Mutating a nanobody against a Caenorhabditis DUF38 domain-containing protein

The starting design is a 125-residue nanobody whose CDR2 and CDR3 loops rest on a mostly helical patch of the target, a DUF38 domain-containing protein from Caenorhabditis. All structures and effects here come from a structure prediction model, not from measurement, and real binding may differ.

Target sequence: MHLSTVFLVFLPTVAFSYSTTFDIQHTKEAYNLMILLKDSIDLDQIDALDAFVDPKFTWDDCKEIMGYAEYVRMLKIYSSAKAMNTNWSLEDSGTHMKENVLYFTIRHNYRKLAYYPDLHFEAKPLGKNGAYILTRGKSDRCGKLEEN

Starting design: QVQLQESGGGLVQAGGSLRLSCAASGRTDGLQIMGWFRQAPGKEREFVATIFLNYGVTYYTDSVKGRFTISRDNAKNTVYLQMNSLKPDDTAVYYCAALNEIVFFRYRPEVYDYWGQGTQVTVSS

A model of the two together, with the target as the first chain:
Amino acid sequence: MHLSTVFLVFLPTVAFSYSTTFDIQHTKEAYNLMILLKDSIDLDQIDALDAFVDPKFTWDDCKEIMGYAEYVRMLKIYSSAKAMNTNWSLEDSGTHMKENVLYFTIRHNYRKLAYYPDLHFEAKPLGKNGAYILTRGKSDRCGKLEEN
Amino acid sequence: QVQLQESGGGLVQAGGSLRLSCAASGRTDGLQIMGWFRQAPGKEREFVATIFLNYGVTYYTDSVKGRFTISRDNAKNTVYLQMNSLKPDDTAVYYCAALNEIVFFRYRPEVYDYWGQGTQVTVSS
Repeated sequence: MHLSTVFLVFLPTVAFSYSTTFDIQHTKEAYNLMILLKDSIDLDQIDALDAFVDPKFTWDDCKEIMGYAEYVRMLKIYSSAKAMNTNWSLEDSGTHMKENVLYFTIRHNYRKLAYYPDLHFEAKPLGKNGAYILTRGKSDRCGKLEEN
Repeated sequence: QVQLQESGGGLVQAGGSLRLSCAASGRTDGLQIMGWFRQAPGKEREFVATIFLNYGVTYYTDSVKGRFTISRDNAKNTVYLQMNSLKPDDTAVYYCAALNEIVFFRYRPEVYDYWGQGTQVTVSS
């Protein structure tokens, strides 16, 4: 038995460890974006999105796709009226990187019998400082309306 | 370990301006959030402003929006609070605070790990 043969047998273990570390880092970056979005809404400071949302950002509410300006106007209305539920958590199983795009899902925490749709986001790296910028978002709400 | 040192407080007439500074020293390379809180006599410490260092995004309490600006020095681990159009109700001890981890509720003082000793701001009518 050659030493190189034994070395090849342990390669899968190293790859697994490497993958696990990478997933933890991406979860932290998704949490950062969720917290920034939540704070912007809770404090009614929606213009803060300029720092972490791409100007070409699109929001898909399942009936239409709105651009960044329309999304900001919608958020300003709901934030100022305190009509947004931001009791959120990150769905860890949906957080992943694919082709340099970070995918993650925000879930509304259950408190009583209220149902709120999952919010799906895409983000891309913003240079070398470890920051990410939101590029797309989608609500699951439209499927619920069509069930009737 | 992070040490925070505030400066720039003092006495100013209503309508005037002050600029507070907070210098961070020690293990500052992991800092994620810096902010300002204030405490008036007989009141709880309240959120004033925060900056998320990686993004440069800033947040303010309602009573200071449009009057106060938090910023940082790109070359130093120093954060500033530019306070314009000061009112007697702004009279308080102003505290610098910092975090090296991301947490919810950054506007709550109990989540911050590091604090300065505070600097007095007094606004006379």

Numbering runs sequentially along each chain, with no antibody scheme. In the binder's CDR2, Phe52, Tyr55 and Tyr59 gather around target Leu36, while Val57 covers target Ala48 and Ala51. The binder's framework residues Tyr60 and Lys65 hold the target loop around Gln45. In CDR3, Ile102 and Phe104 flank target Ile35, Arg106 forms a salt bridge with target Asp39, and Tyr107 leans on target Leu43. Each round mutates the running best and is judged against it.

Round 1. Tyr55 to Arg in CDR2, with Phe105 to Tyr in CDR3, is predicted to render the binder less potent. The variant has no reliable pose, so its contacts are unknown. Tyr55 had nestled against target Leu33, Leu36, Phe52 and Ala131 and hydrogen-bonded to the backbone of Tyr132, while Phe105 had no stable partner. Placing a charge in that nonpolar pocket is a plausible cause, though the mutations are not separated here. The starting design stays.

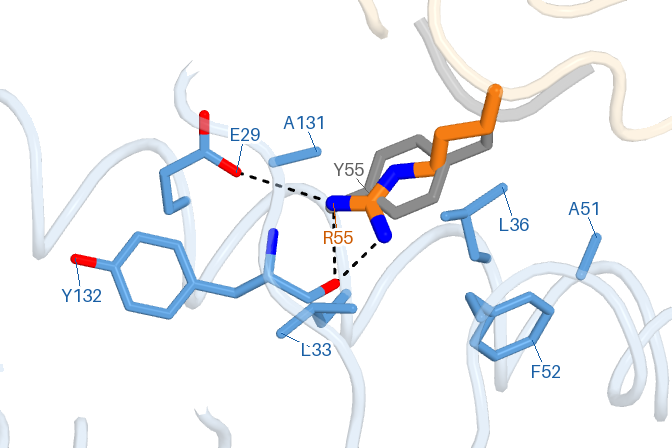
Tyr55 to Arg near target Leu33, Leu36, Phe52 and Tyr132, with the old side chain in gray, the new one in orange and target residues in blue. Dashes in these pictures mark polar contacts in a single prediction; some don't hold up in repeat predictions, and the text doesn't count them.

Round 2. With Ile102 to Leu in CDR3, modelled binding is essentially unaffected. Leucine lies against target Asn32 and Ile35 just as isoleucine does, suggesting that this spot is indifferent to where the side chain branches. The mutation is not kept.

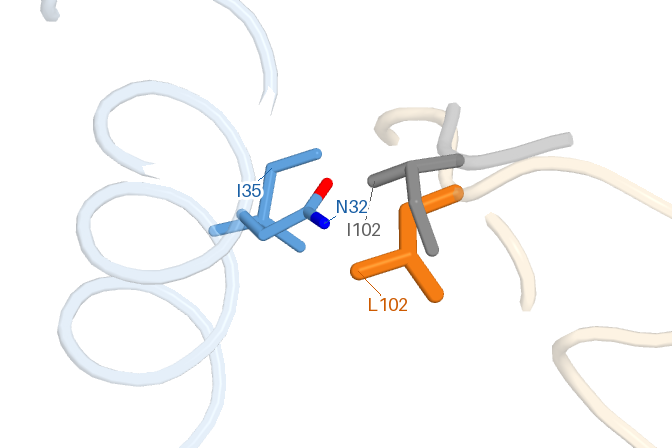
Ile102 to Leu beside target Asn32 and Ile35.

Round 3. What Phe52 to Tyr and Ile102 to Val do to predicted binding is strengthen it greatly. The binder's Tyr52 keeps the ring contact with target Leu36, and its hydroxyl adds a hydrogen bond to target Asp39. The smaller Val102 still reaches target Asn32 and Ile35, while binder Phe104 loses touch with target Met34. The new bond is an attractive explanation, but neither mutation is tested alone. Both enter the running best.

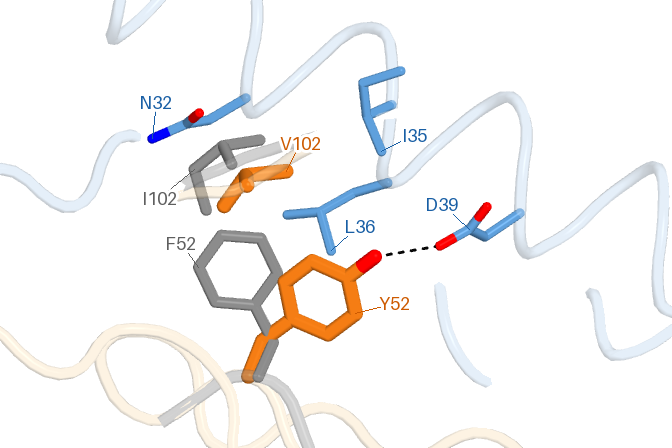
Ile102 to Val and Phe52 to Tyr, with target Asn32, Ile35, Leu36 and Asp39.

Round 4. Following Tyr55 to Asp, Val57 to Ile and Glu101 to Gly, the complex shows severely impaired binding in the model. No dependable placement emerges. Aspartate is short and charged, probably a poor match for the pocket Tyr55 fills. Isoleucine also adds bulk where Val57 meets target Ala48 and Ala51, and glycine may loosen CDR3, although Glu101 has no lasting target contact. All three are dropped.

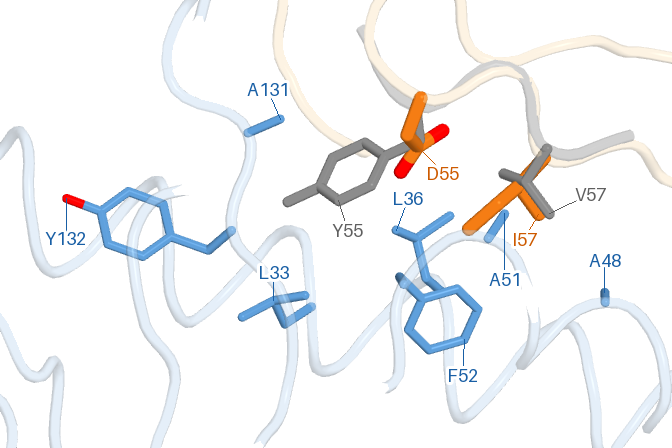
Tyr55 to Asp and Val57 to Ile, overlaid on the earlier design's pose, near target Leu36, Ala48, Ala51 and Phe52.

Round 5. Tyr55 to Arg together with Arg106 to Lys is expected to disfavor binding. Arg55 keeps target Leu36 and the backbone bond to Tyr132 and gains a salt bridge with Glu29, but gives up Leu33, Phe52 and Ala131. Lys106, though still positive, no longer holds target Asp39. Elsewhere, binder Val57 slides from the two alanines to Leu36, Asn54 loses its backbone bond to target Asn129, and Phe104 regains target Met34. The new salt bridge apparently cannot cover these losses, and the running best stands.

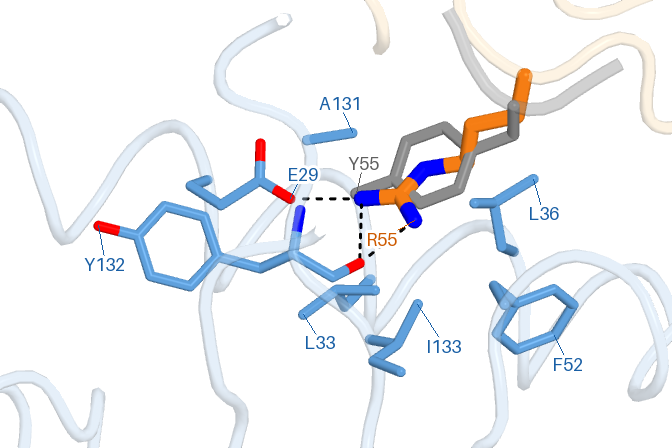
Tyr55 to Arg among target Glu29, Leu33, Leu36, Phe52 and Tyr132.

Round 6. Thr58 to Tyr, Tyr59 to Gly and Val103 to Tyr add up to a large predicted loss for binding. The model cannot place this variant with confidence. Tyr59 had stretched across target Leu36, Asp39, Ser40, Leu43, Gln45 and Ala48, hydrogen-bonding to Ser40 and the Leu36 backbone. Glycine has no side chain to do this, and the new tyrosines replace residues that only graze the target. Losing Tyr59 is the likeliest cause, though it is not isolated. Nothing is kept.

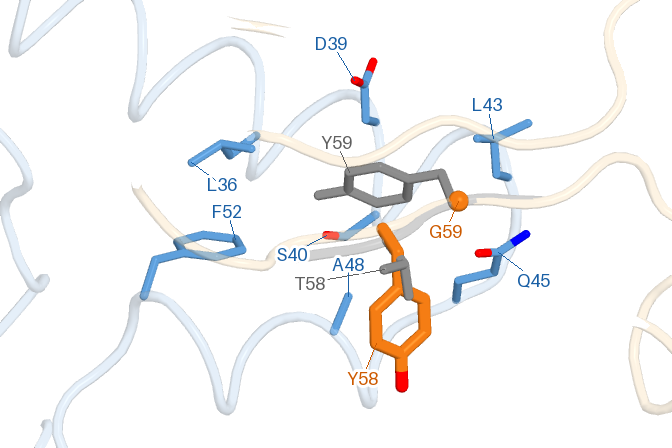
Tyr59 to Gly and Thr58 to Tyr, overlaid on the earlier design's pose, near target Leu36, Ser40, Leu43 and Gln45.

Round 7. Asn54 to Asp, Arg106 to Ile and Tyr107 to Trp render the binder far less potent in the prediction. Asp54 loses the hydrogen bond to the backbone of target Asn129. Ile106 touches target Asp39 but cannot form a salt bridge. Trp107 lies against target Asp42 and Leu43 without the hydrogen bond that Tyr107 makes to Asp39 in the running best. Stripping two polar partners from one carboxylate while crowding it with nonpolar groups may be costly. The set is discarded.

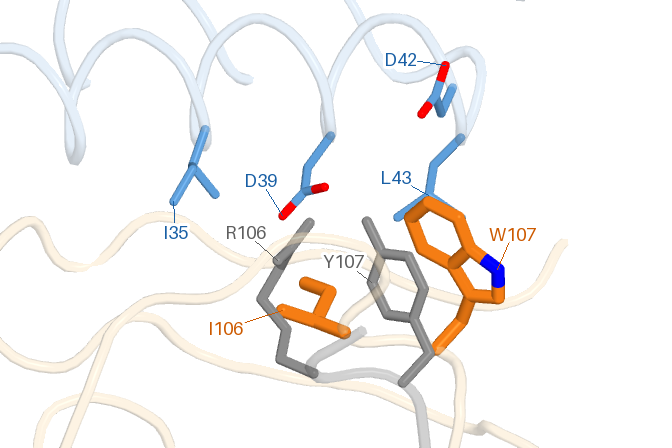
Tyr107 to Trp and Arg106 to Ile beside target Asp39, Asp42 and Leu43.

Round 8. On making Tyr52 to Leu, computed binding suffers badly. The variant finds no trustworthy pose. Leucine is hydrophobic, but it has neither the flat ring that meets target Leu36 nor the hydroxyl that reaches Asp39. Since this is a single mutation, it suggests that hydrophobicity alone is not enough here. Tyr52 stays.

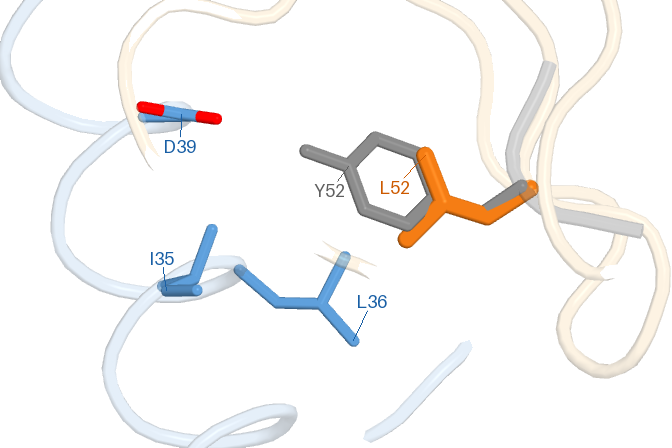
Tyr52 to Leu near target Ile35, Leu36 and Asp39.

Round 9. What Phe105 to Tyr does to predicted binding is leave it much as it is. Phenylalanine has no consistent contact and tyrosine only brushes target Lys38, while binder Phe104 picks up target Met34. This mild result points to Arg55 as the probable trouble in round 1. The mutation is not carried forward from this round.

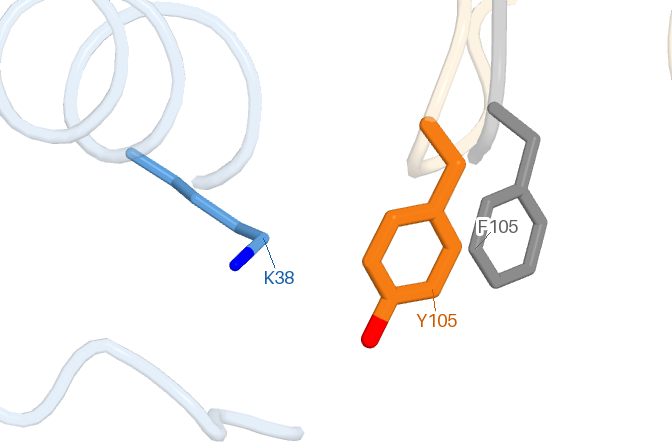
Phe105 to Tyr beside target Lys38.

Round 10. Following Phe104 to Met, Phe105 to Tyr and Arg106 to Ser, the modelled complex shows improved binding. Where Phe104 rests on target Lys38, the flexible Met104 lies along both Ile35 and Lys38, and its backbone hydrogen-bonds to target Tyr31. Tyr105 now settles against Lys38. Ser106 replaces the salt bridge to target Asp39 with a hydrogen bond. Binder Tyr107 gains a hydrogen bond to target Asp42, while Tyr59 loses its nonpolar contact with Leu36. CDR3 seems to fit the helix better as a whole, and all three mutations join the running best.

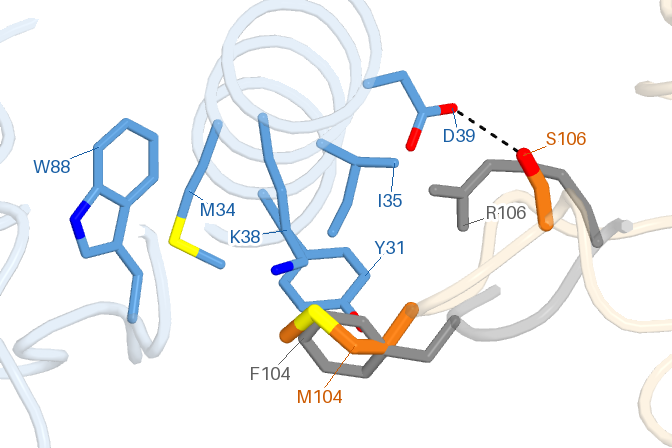
Phe104 to Met and Arg106 to Ser, with target Tyr31, Ile35, Lys38 and Asp39.

Round 11. Tyr55 to Lys with Tyr105 to Gln is predicted to disfavor binding. Of the tyrosine's partners, Lys55 retains only target Phe52. Gln105 trades the contact with target Lys38 for a backbone hydrogen bond to Asp39. Binder Tyr52 gains target Ile35, Tyr59 regains its nonpolar contact with Leu36, and Val57 again leaves the alanines for Leu36. A slender, charged chain probably fills the pocket less well than a ring, although the change at 105 may contribute. Neither is kept.

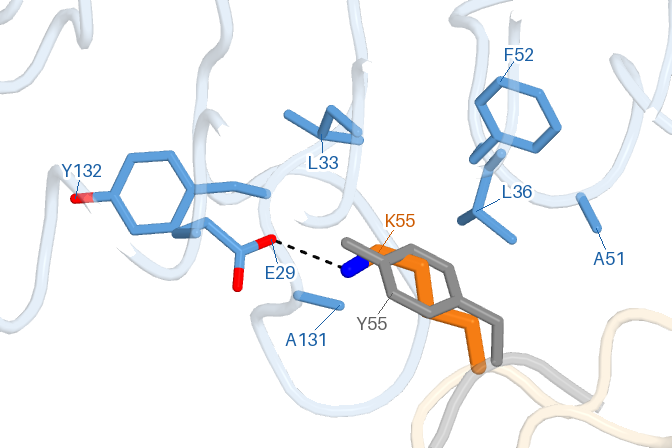
Tyr55 to Lys near target Leu33, Leu36, Phe52 and Ala131.

Round 12. Tyr55 to Asn plus Val57 to Leu is a heavy loss for computed binding. Asn55 merely skims target Leu36, leaving the other pocket contacts and the Tyr132 bond behind. Leu57 reaches target Leu36, Ala51 and Phe52 but lets go of Ala48. Asparagine is neutral, so the problem at 55 may be lost size and shape as well as charge. The running best is unchanged.

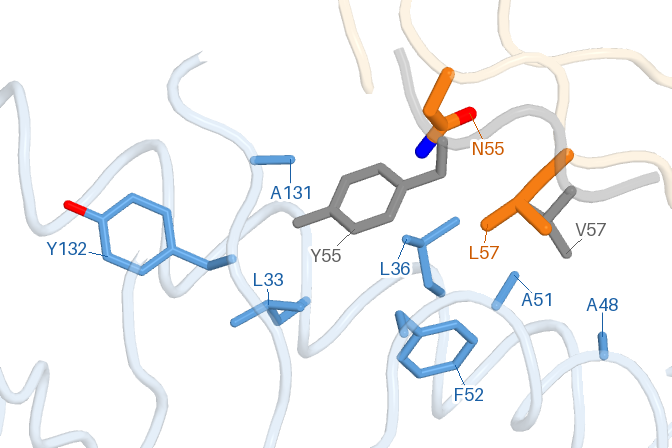
Tyr55 to Asn and Val57 to Leu, with target Leu36, Ala48, Ala51 and Phe52.

Round 13. Val103 to Pro in CDR3 is expected to render the binder more potent. Both residues make only glancing contact with target Tyr31 and Ile35, so direct contacts do not explain the gain. The neighboring Met104, however, now also rests against Tyr31. Proline restricts the backbone and may hold the loop in a suitable shape. It is carried forward.

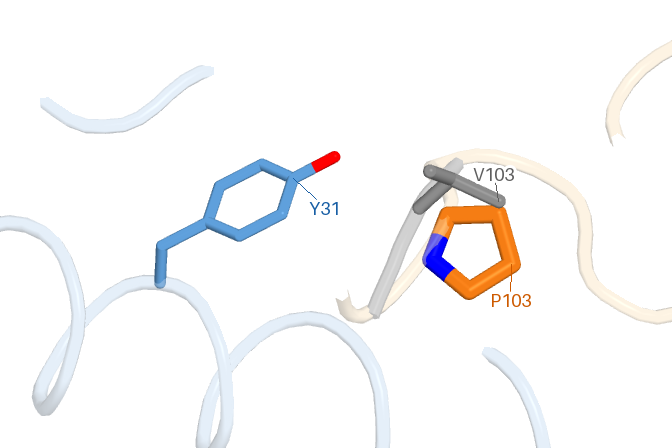
Val103 to Pro beside target Tyr31.

Round 14. With Tyr59 to Asn, predicted binding suffers sharply. Asn59 touches target Leu43 and Gln45 and hydrogen-bonds to the latter, but misses Asp39 and Ala48 and loses the bonds to Ser40 and the Leu36 backbone. Binder Val57 shifts from the alanines to Leu36. This lone mutation suggests that a short polar group cannot replace a ring that spans the site and places a hydroxyl at its far end. Tyr59 stays.

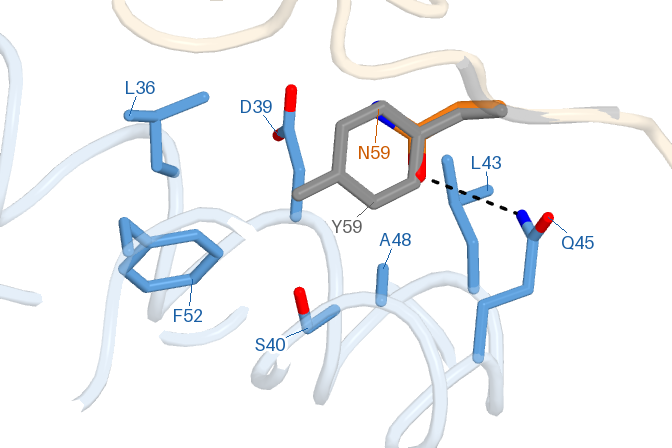
Tyr59 to Asn among target Leu36, Ser40, Leu43, Gln45 and Ala48.

Round 15. What Thr58 to His and Tyr59 to Asn do to modelled binding is weaken it greatly. His58 barely reaches target Gln45, to which the Thr58 backbone had hydrogen-bonded. Asn59 touches only target Leu43 and Gln45. Binder Val57 moves off the alanines onto target Leu36 and Phe52, and Tyr107 no longer lies against target Asp42. Asn59 is already costly alone, so all that can be said of histidine is that it offers no rescue. Both are dropped.

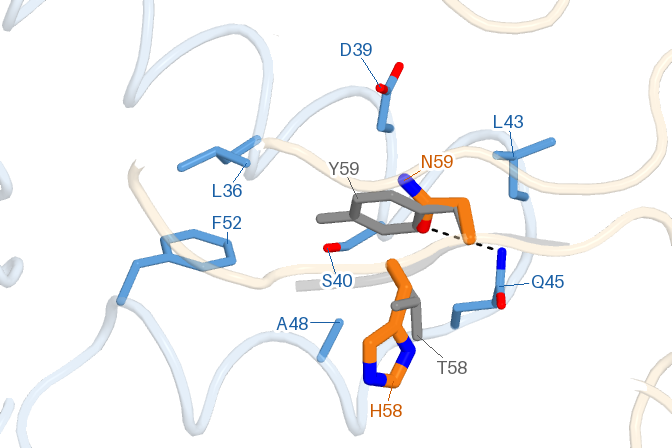
Tyr59 to Asn and Thr58 to His near target Ser40, Leu43, Gln45 and Ala48.

Round 16. Following Tyr52 to Asp, the complex is predicted to show greatly impaired binding. No credible pose results. The mutation removes the ring from target Leu36 and puts a negative charge near target Asp39, where repulsion is plausible. Since neutral leucine also fares badly, the missing ring and hydroxyl may be reason enough. Tyr52 is retained.

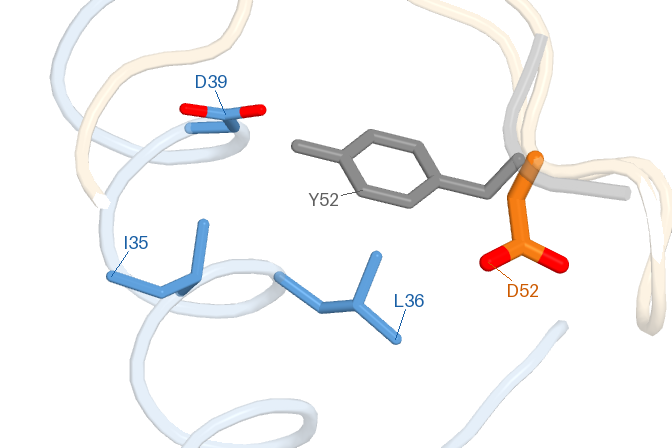
Tyr52 to Asp, overlaid on the earlier design's pose, with target Ile35, Leu36 and Asp39.

The best design overall comes from round 13 and carries Phe52 to Tyr, Ile102 to Val, Val103 to Pro, Phe104 to Met, Phe105 to Tyr and Arg106 to Ser. It is predicted to bind far better than the start, with a confidently modelled interface.

Final design: QVQLQESGGGLVQAGGSLRLSCAASGRTDGLQIMGWFRQAPGKEREFVATIYLNYGVTYYTDSVKGRFTISRDNAKNTVYLQMNSLKPDDTAVYYCAALNEVPMYSYRPEVYDYWGQGTQVTVSS

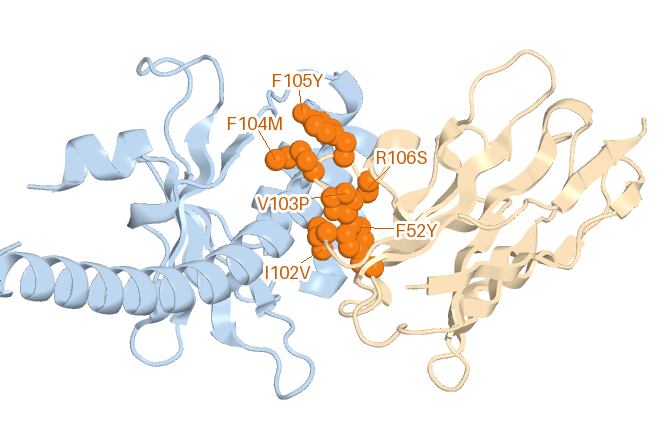
The whole final complex, with the target in pale blue, the binder in pale orange and side chains that differ from the start as orange spheres.

Against this target, the predictions favor three CDR2 tyrosines, each pairing ring contact with hydrogen bonding. Tyr52 links target Leu36 and Asp39, Tyr55 fills the pocket of Leu33, Leu36, Phe52 and Ala131, and Tyr59 spans the surface from Ser40 to Ala48. Beside them, the binder's compact Val57 covers the two target alanines, while Thr58, Tyr60 and Lys65 hold the Gln45 loop.

CDR3 has more latitude. The predictions favor an aliphatic residue at 102 against target Asn32 and Ile35, proline at 103, and the combination of Met104, Tyr105 and Ser106 along target Tyr31, Ile35, Lys38 and Asp39, with Tyr107 on target Asp42 and Leu43. Target Asp39 appears to want hydrogen-bond donors, but does not need a salt bridge. The changes to avoid are smaller or charged replacements for the CDR2 tyrosines and, less certainly, nonpolar substitutions that take away the partners of Asp39.